# Reshaping a nanobody interface on an iron-dependent repressor domain

The target is the iron dependent repressor N-terminal DNA binding domain protein from Eubacteriales.

Target sequence: MLTYAQKKYLFAIYRLGQTGGVISSSDVSRLVGVSKASTVKMTQRLSDEGYILKEPYGKISLTDAGIKASSALFSSCLILCDFLKNRVGIDEKEADEDAVRIVAQVSENTVDKLVRFALGDAVNA

Starting binder, a nanobody, with both chains numbered sequentially from the first residue shown: QVQLQESGGGLVQAGGSLRLSCAASGNTSDIIYMGWYRQAPGKEREFVAGILSSGKENYADSVKGRFTISRDNAKNTVYLQMNSLKPEDTAVYYCAVYVYSGSFNVFYELYWGQGTQVTVSS

Co-folded model of the target and the binder:
Amino acid sequence: MLTYAQKKYLFAIYRLGQTGGVISSSDVSRLVGVSKASTVKMTQRLSDEGYILKEPYGKISLTDAGIKASSALFSSCLILCDFLKNRVGIDEKEADEDAVRIVAQVSENTVDKLVRFALGDAVNA
Amino acid sequence: QVQLQESGGGLVQAGGSLRLSCAASGNTSDIIYMGWYRQAPGKEREFVAGILSSGKENYADSVKGRFTISRDNAKNTVYLQMNSLKPEDTAVYYCAVYVYSGSFNVFYELYWGQGTQVTVSS
């Protein structure tokens, strides 16, 4: 089971990978907003648990398990972000940040129910 | 962009079963959600079941335990197995897919199929 901290880092790594570029630990540190030392510690834990691979020169990649975990979180995050922007009226940047926060910090049951609600509301778009 | 082809609808007696299929073609590498919605005469379109790219399934309360959604990622096809059908399940069933551009900041709209009629006689 992924912790809140692990979800935050996996989200950051997944988002960085979506741009097609090389993922560095420095970029992860900057995006998550934490020290380089904290980033090294957490990325080592994620690597030990099989979610990422640590490569030379601070490069990071997702394993198959990391991709599956991130994809589950990312899909819910995208659905909630769209709902917040287009139905609740939250500006795009704030909606993106809040969707990530909800998925990462709120209980799985509540997230599932919010996603189900958003999917049901899609007919009104 | 994305084209949706629904099939499997028809006339069935109460208590019977049907299996709906929806095949997505076009730019399908960015599909994060596939789902089924339905619209009965004189009613608003409503959510039935959906499946996320993660495999997480969602069901309307009215169909839980009777309907099962599944997805064949290799074929970009979603299926809805409908068991223990009731007359109130009579509706046009629509496939819907959610596609994005591969960026966290961009969503595309929900794409809809043309619908397939399901009629459940008593």

All structures and outcomes described here are computed, the outcomes being scored at the modelled binding interface; none is a laboratory measurement.

## L52F

It is predicted binding to the target that is assessed for the L52F mutant, and the mutant binds less strongly than the incumbent, here the starting design. L52 lies in CDR2, where it packs against S75 and I79 of the target. The replacement exchanges a branched aliphatic side chain for a larger, flat aromatic one. The model does not settle on a reliable placement for F52, so its contacts cannot explain the result. The incumbent keeps L52.

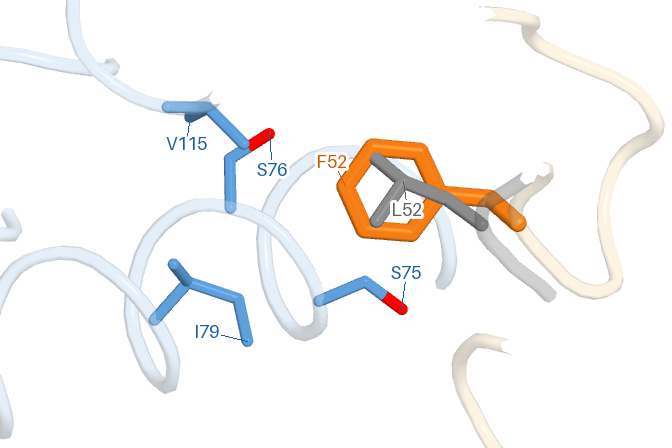
Close-up of L52F, with the old side chain in gray, the new one in orange and target residues S75, S76, I79 and V115 in blue. In every panel, a dashed line is a polar contact in that particular model; the text counts only contacts that most of the models share.

## I32Y

The short version for I32Y: likely worse binding, by the model's estimate. I32 belongs to CDR1 and rests on target L78, a contact between two aliphatic side chains. Tyrosine brings a bulkier ring and a polar hydroxyl. Extra size or polarity may suit this greasy contact poorly, but that is only an inference, because the mutant's pose is too uncertain to read. I32 stays in the incumbent.

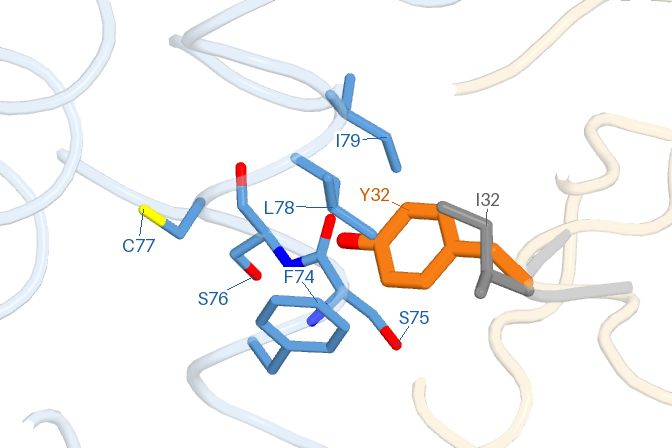
Close-up of I32Y, laid onto the earlier design's pose, with target residues F74, S75, S76, C77, L78 and I79.

## L52V

With L52V, the predicted hold of the binder on the target loosens. This replacement returns to the CDR2 position facing target S75 and I79, now with a shorter aliphatic side chain. Valine keeps the hydrophobic character of leucine but has less reach, which may leave the contact underfilled. Once again no dependable pose emerges, so the lost packing cannot be confirmed. L52 is retained.

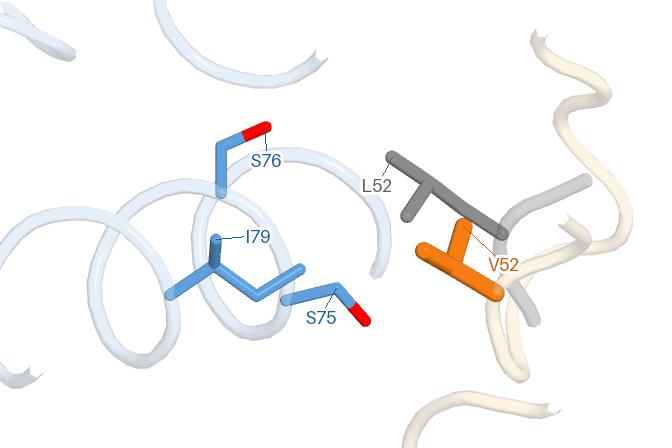
Close-up of L52V, with target residues S75, S76 and I79.

## N58Y

The sequence containing N58Y is predicted to bind the target much more tightly, and it becomes the incumbent. N58, in CDR2, packs on target R116 and L119. Y58 keeps both neighbors and adds D112 and V115. Elsewhere, binder Y108 in CDR3 gains packing on target C81. A plausible reason for the large gain is that the broad aromatic ring covers more of this mixed surface than the small polar asparagine, while its hydroxyl tolerates the charged residues nearby.

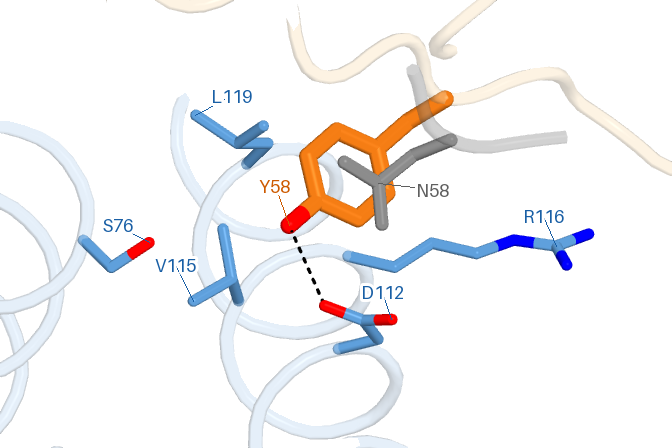
Close-up of N58Y, with target residues S76, D112, V115, R116 and L119.

## Y58P, Y98F, S103L and Y108R

With Y58P, Y98F, S103L and Y108R together, predicted binding weakens. P58 only grazes target R116 and L119, giving up the fuller packing of Y58. In CDR3, Y98 exchanges its hydrogen bond and packing at target D82 for F98 packing on I79, L119 and A122. L103 packs on target T19, and its backbone hydrogen-bonds to R15, where S103 made only slight contact. R108 loses the packing of Y108 on L78, C81 and D82.

Binder K56 gains a salt bridge with target E108, while S53 loses its hydrogen bond to S75. The reduced aromatic contact at positions 58 and 108 may outweigh the gains, although the mutant cannot separate the four effects. The incumbent carries none of them forward.

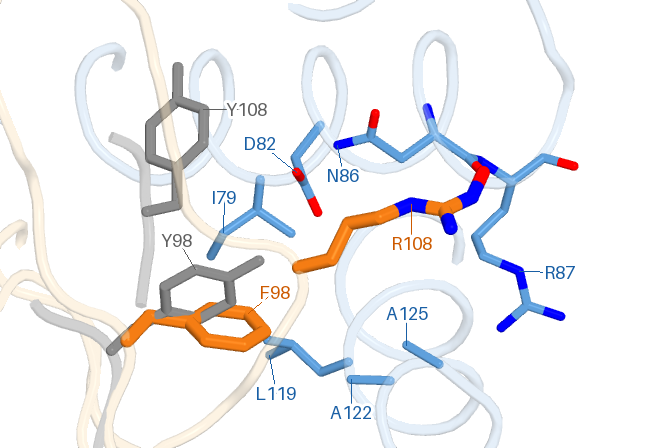
Close-up of Y108R and Y98F, with the old binder laid onto the new pose and target residues I79, D82, N86, R87, L119, A122 and A125.

## L52F beside Y58

Model output for L52F in this background: impaired predicted binding to the target. L52 packs on target S75 in the incumbent; F52 reaches S75, I79, V115 and L119. The larger ring therefore makes more local contact, yet the outcome is worse.

Other changes accompany it. Binder S53 loses its hydrogen bond to target S75, and Y108 gives up packing on C81 while gaining a hydrogen bond to the backbone of L78. The lost contacts may contribute, but the contact pattern does not fully explain the result. L52 remains in place.

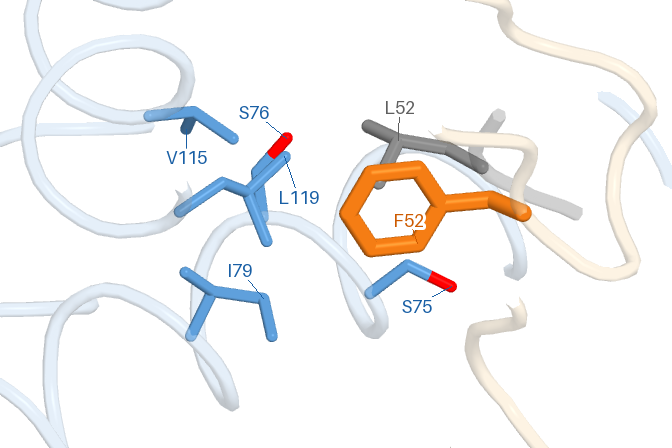
Close-up of L52F beside Y58, with target residues S75, S76, I79, V115 and L119.

## S54Y, F104G, V106F and L110R

It is predicted binding to the target that is assessed for the mutant with S54Y, F104G, V106F and L110R, and this mutant binds more strongly than the incumbent, which it replaces. In CDR2, Y54 packs on target K68 and S71, where S54 makes only light contact. The other three replacements are in CDR3. F104 packs on target L16, R30 and L31, whereas G104 has no lasting contact. F106 turns the marginal contact of V106 into packing on F74, C77, L78, C81, D96 and V100. R110 trades packing on A122 for a salt bridge with D82 and a hydrogen bond to the backbone of A122.

The whole pose also shifts. Y98 loses its hydrogen bond to target D82, while Y108 gains one there and leaves C81. Broader aromatic packing at position 106 may help, but the gain belongs to the combination.

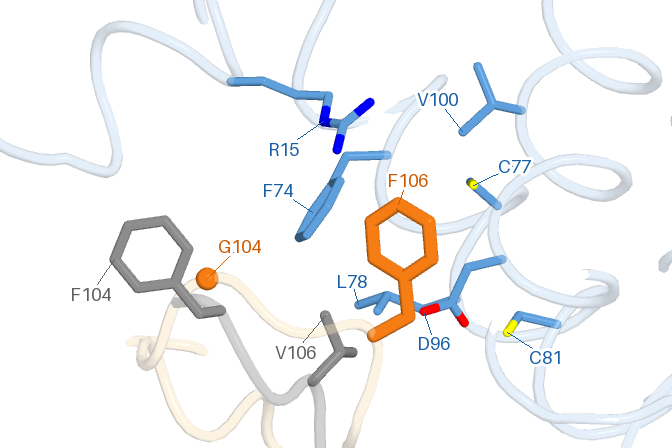
Close-up of V106F and F104G, with target residues R15, F74, C77, L78, C81, D96 and V100.

## Y100L

The short version for Y100L: likely worse binding, as modelled. Y100 in CDR3 packs on target F74 and L78, and L100 touches the same pair. Binder Y54 loses its packing on K68. Since the listed partners at position 100 do not change, the difference may lie in the lost aromatic ring, which offers a broad face to F74. The incumbent keeps Y100.

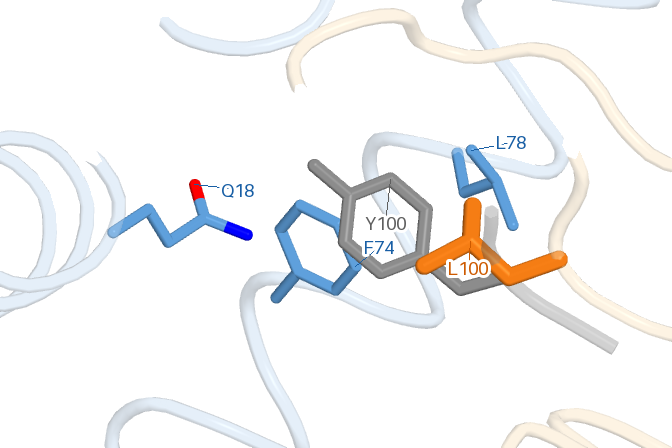
Close-up of Y100L, with target residues Q18, F74 and L78.

## L52F beside Y54, Y58 and F106

With L52F in the current incumbent, the predicted hold of the binder on the target tightens, and the replacement is carried forward. L52 has only light contact with target S76 and I79 here. F52 packs on S75, I79, V115 and L119.

Nearby, binder Y54 leaves target K68 and packs on A72 and S75, while Y58 gains a hydrogen bond to D112. The larger aromatic side chain probably fills space that leucine leaves open in this pose. The same replacement fares worse in the earlier backgrounds, so its value appears to depend on its surroundings.

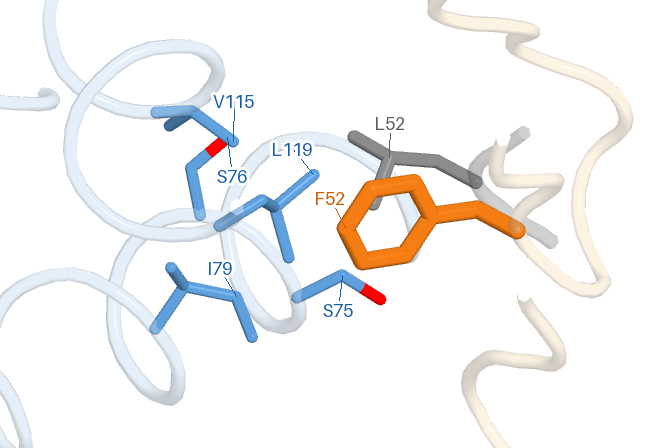
Close-up of L52F beside Y54, Y58 and F106, with target residues S75, S76, I79, V115 and L119.

## Y54D, F106V, F107G and Y108F

The sequence containing Y54D, F106V, F107G and Y108F is predicted to bind the target far more loosely. D54 keeps packing on target A72 but loses S71 and S75. V106 retains only L78 from the wide set of contacts made by F106. G107 still brushes L78, but no longer K85. F108 preserves the packing of Y108 on L78, I79 and D82 without its hydrogen bond to D82.

The backbone hydrogen bond from binder G104 to target R15 also disappears. Loss of aromatic bulk at position 106 is a likely contributor, though the four replacements are not tested separately here. The incumbent is unchanged.

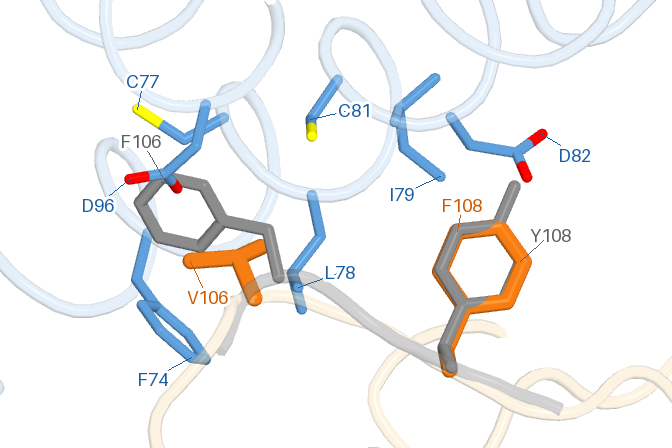
Close-up of F106V and Y108F, with target residues F74, C77, L78, I79, C81, D82 and D96.

## Y33F

With Y33F, predicted binding holds steady. Y33 in CDR1 packs on target L119, and F33 does the same. The replacement removes a hydroxyl but preserves the ring, which is probably the part that matters against this leucine. Binder Y98 gains packing on L119, while F47 loses G120. With no clear advantage, Y33 stays in the incumbent.

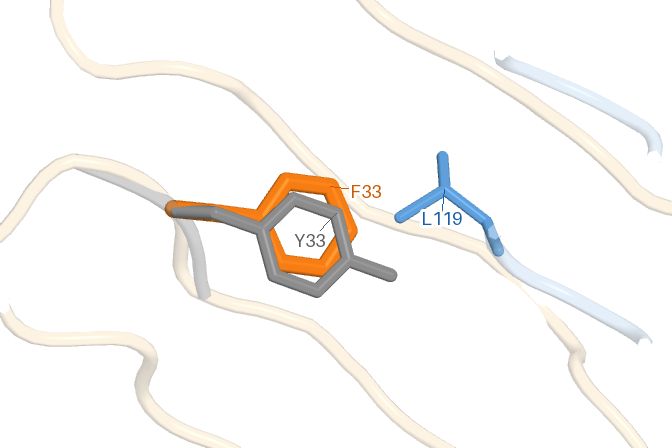
Close-up of Y33F, with target residue L119.

## I32M, K56H, Y108D and R110I

Model output for I32M, K56H, Y108D and R110I together: severely impaired predicted binding to the target. M32 keeps I32's packing on target L78 and adds S75. H56, however, makes only faint contact with D112, losing the salt bridge of K56. D108 gives up all the contacts of Y108, including its hydrogen bond to D82, and I110 loses both the packing of R110 on A122 and its hydrogen bond to that residue's backbone.

Binder F106 also loses target F11, F74 and C77. Placing a negative D108 where Y108 met the negative D82 may be especially unfavorable, but the combined result cannot assign blame. None of these replacements is kept.

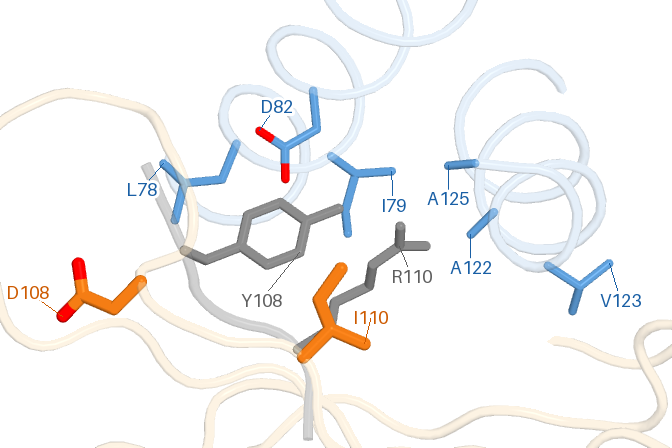
Close-up of Y108D and R110I, with target residues L78, I79, D82, A122, V123 and A125.

## G102R

It is predicted binding to the target that is assessed for the G102R mutant, and the mutant binds about as strongly as the incumbent. G102 in CDR3 has no settled contact with the target; R102 merely skims Q18. Binder N105 gains a hydrogen bond to target R15, while G104 loses its backbone hydrogen bond to the same residue and F47 loses packing on L119. These small exchanges may roughly cancel. G102 remains.

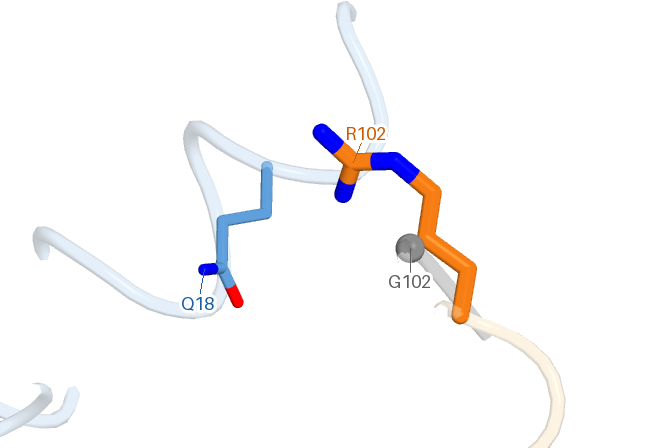
Close-up of G102R, with target residue Q18.

## G104L

The short version for G104L: likely worse binding, according to the prediction. The backbone of G104 hydrogen-bonds to target R15, whereas L104 has only weak contact there. The added aliphatic bulk may disturb the close approach of this CDR3 segment, and it gains no packing in return. The incumbent keeps G104.

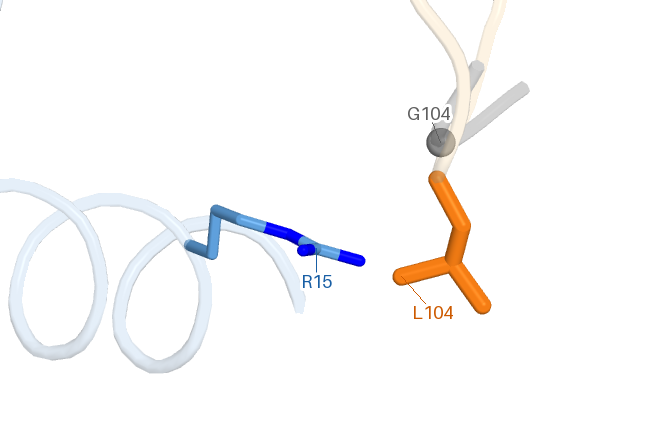
Close-up of G104L, with target residue R15.

## I32R, Y100K, N105H and Y108W

With I32R, Y100K, N105H and Y108W together, the predicted hold of the binder on the target loosens greatly. R32 loses the contact of I32 with target L78, and K100 loses those of Y100 with F74 and L78. H105 gains packing on Y14. W108 retains L78 but loses I79 and both the packing and the hydrogen bond at D82.

Binder Y98 recovers packing and a hydrogen bond at D82 and also packs on L78. Meanwhile F52 loses V115 and L119, and G104 loses its backbone hydrogen bond to R15. Charged side chains at positions 32 and 100 probably suit the hydrophobic surface poorly, although the separate contributions remain unknown. The incumbent stands.

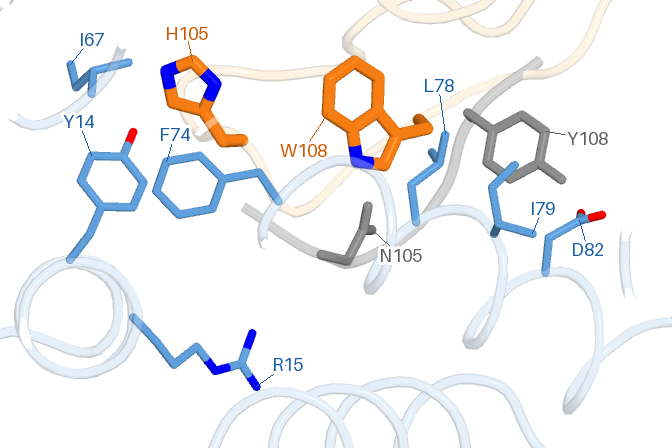
Close-up of Y108W and N105H, with target residues Y14, R15, I67, F74, L78, I79 and D82.

## The final design

The best design overall is the L52F mutant that also carries N58Y, S54Y, F104G, V106F and L110R. Its predicted binding is far stronger than that of the starting design.

Final binder sequence: QVQLQESGGGLVQAGGSLRLSCAASGNTSDIIYMGWYRQAPGKEREFVAGIFSYGKEYYADSVKGRFTISRDNAKNTVYLQMNSLKPEDTAVYYCAVYVYSGSGNFFYERYWGQGTQVTVSS

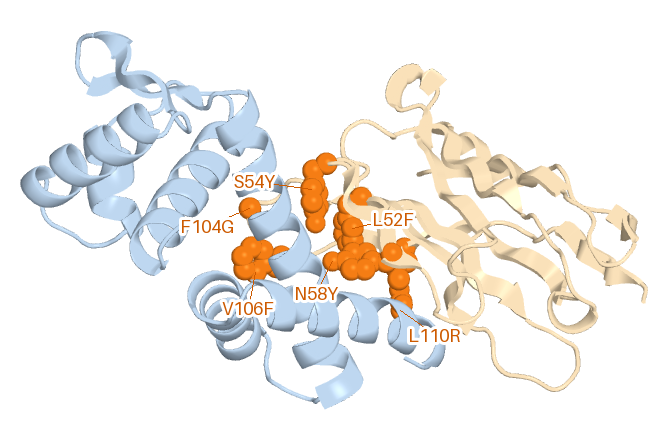
The whole final complex, with the target in pale blue, the binder in pale orange and the side chains that differ from the start as orange spheres.

## What this target wants from a binder

The predictions favor an aromatic CDR2 surface. Y58 has the clearest support: alone, it brings a large gain by covering target D112, V115, R116 and L119. F52 helps beside Y54, Y58 and F106, but not in the earlier backgrounds, so it should be judged in context. Y54 suits the S71, A72 and S75 surface in the final model, though its own contribution is not isolated. K56 is worth retaining for its salt bridge with D112, with similar caution.

In CDR3, the predictions favor a large aromatic side chain at position 106, spread across target F74, C77, L78 and C81, and tyrosine at position 108, which combines packing with a hydrogen bond to D82. Both lessons rest on combined replacements. Y100 is better supported, since leucine alone weakens predicted binding. G104 is preferable to leucine, while R110 is a reasonable but unisolated choice near A122.

In CDR1, a compact aliphatic I32 suits L78 better than tyrosine in the starting background. Position 33 accepts either tyrosine or phenylalanine against L119, and position 102 tolerates glycine or arginine. The main things to avoid are charge facing the F74 and L78 surface, a negative side chain near D82, and the loss of broad aromatic contacts.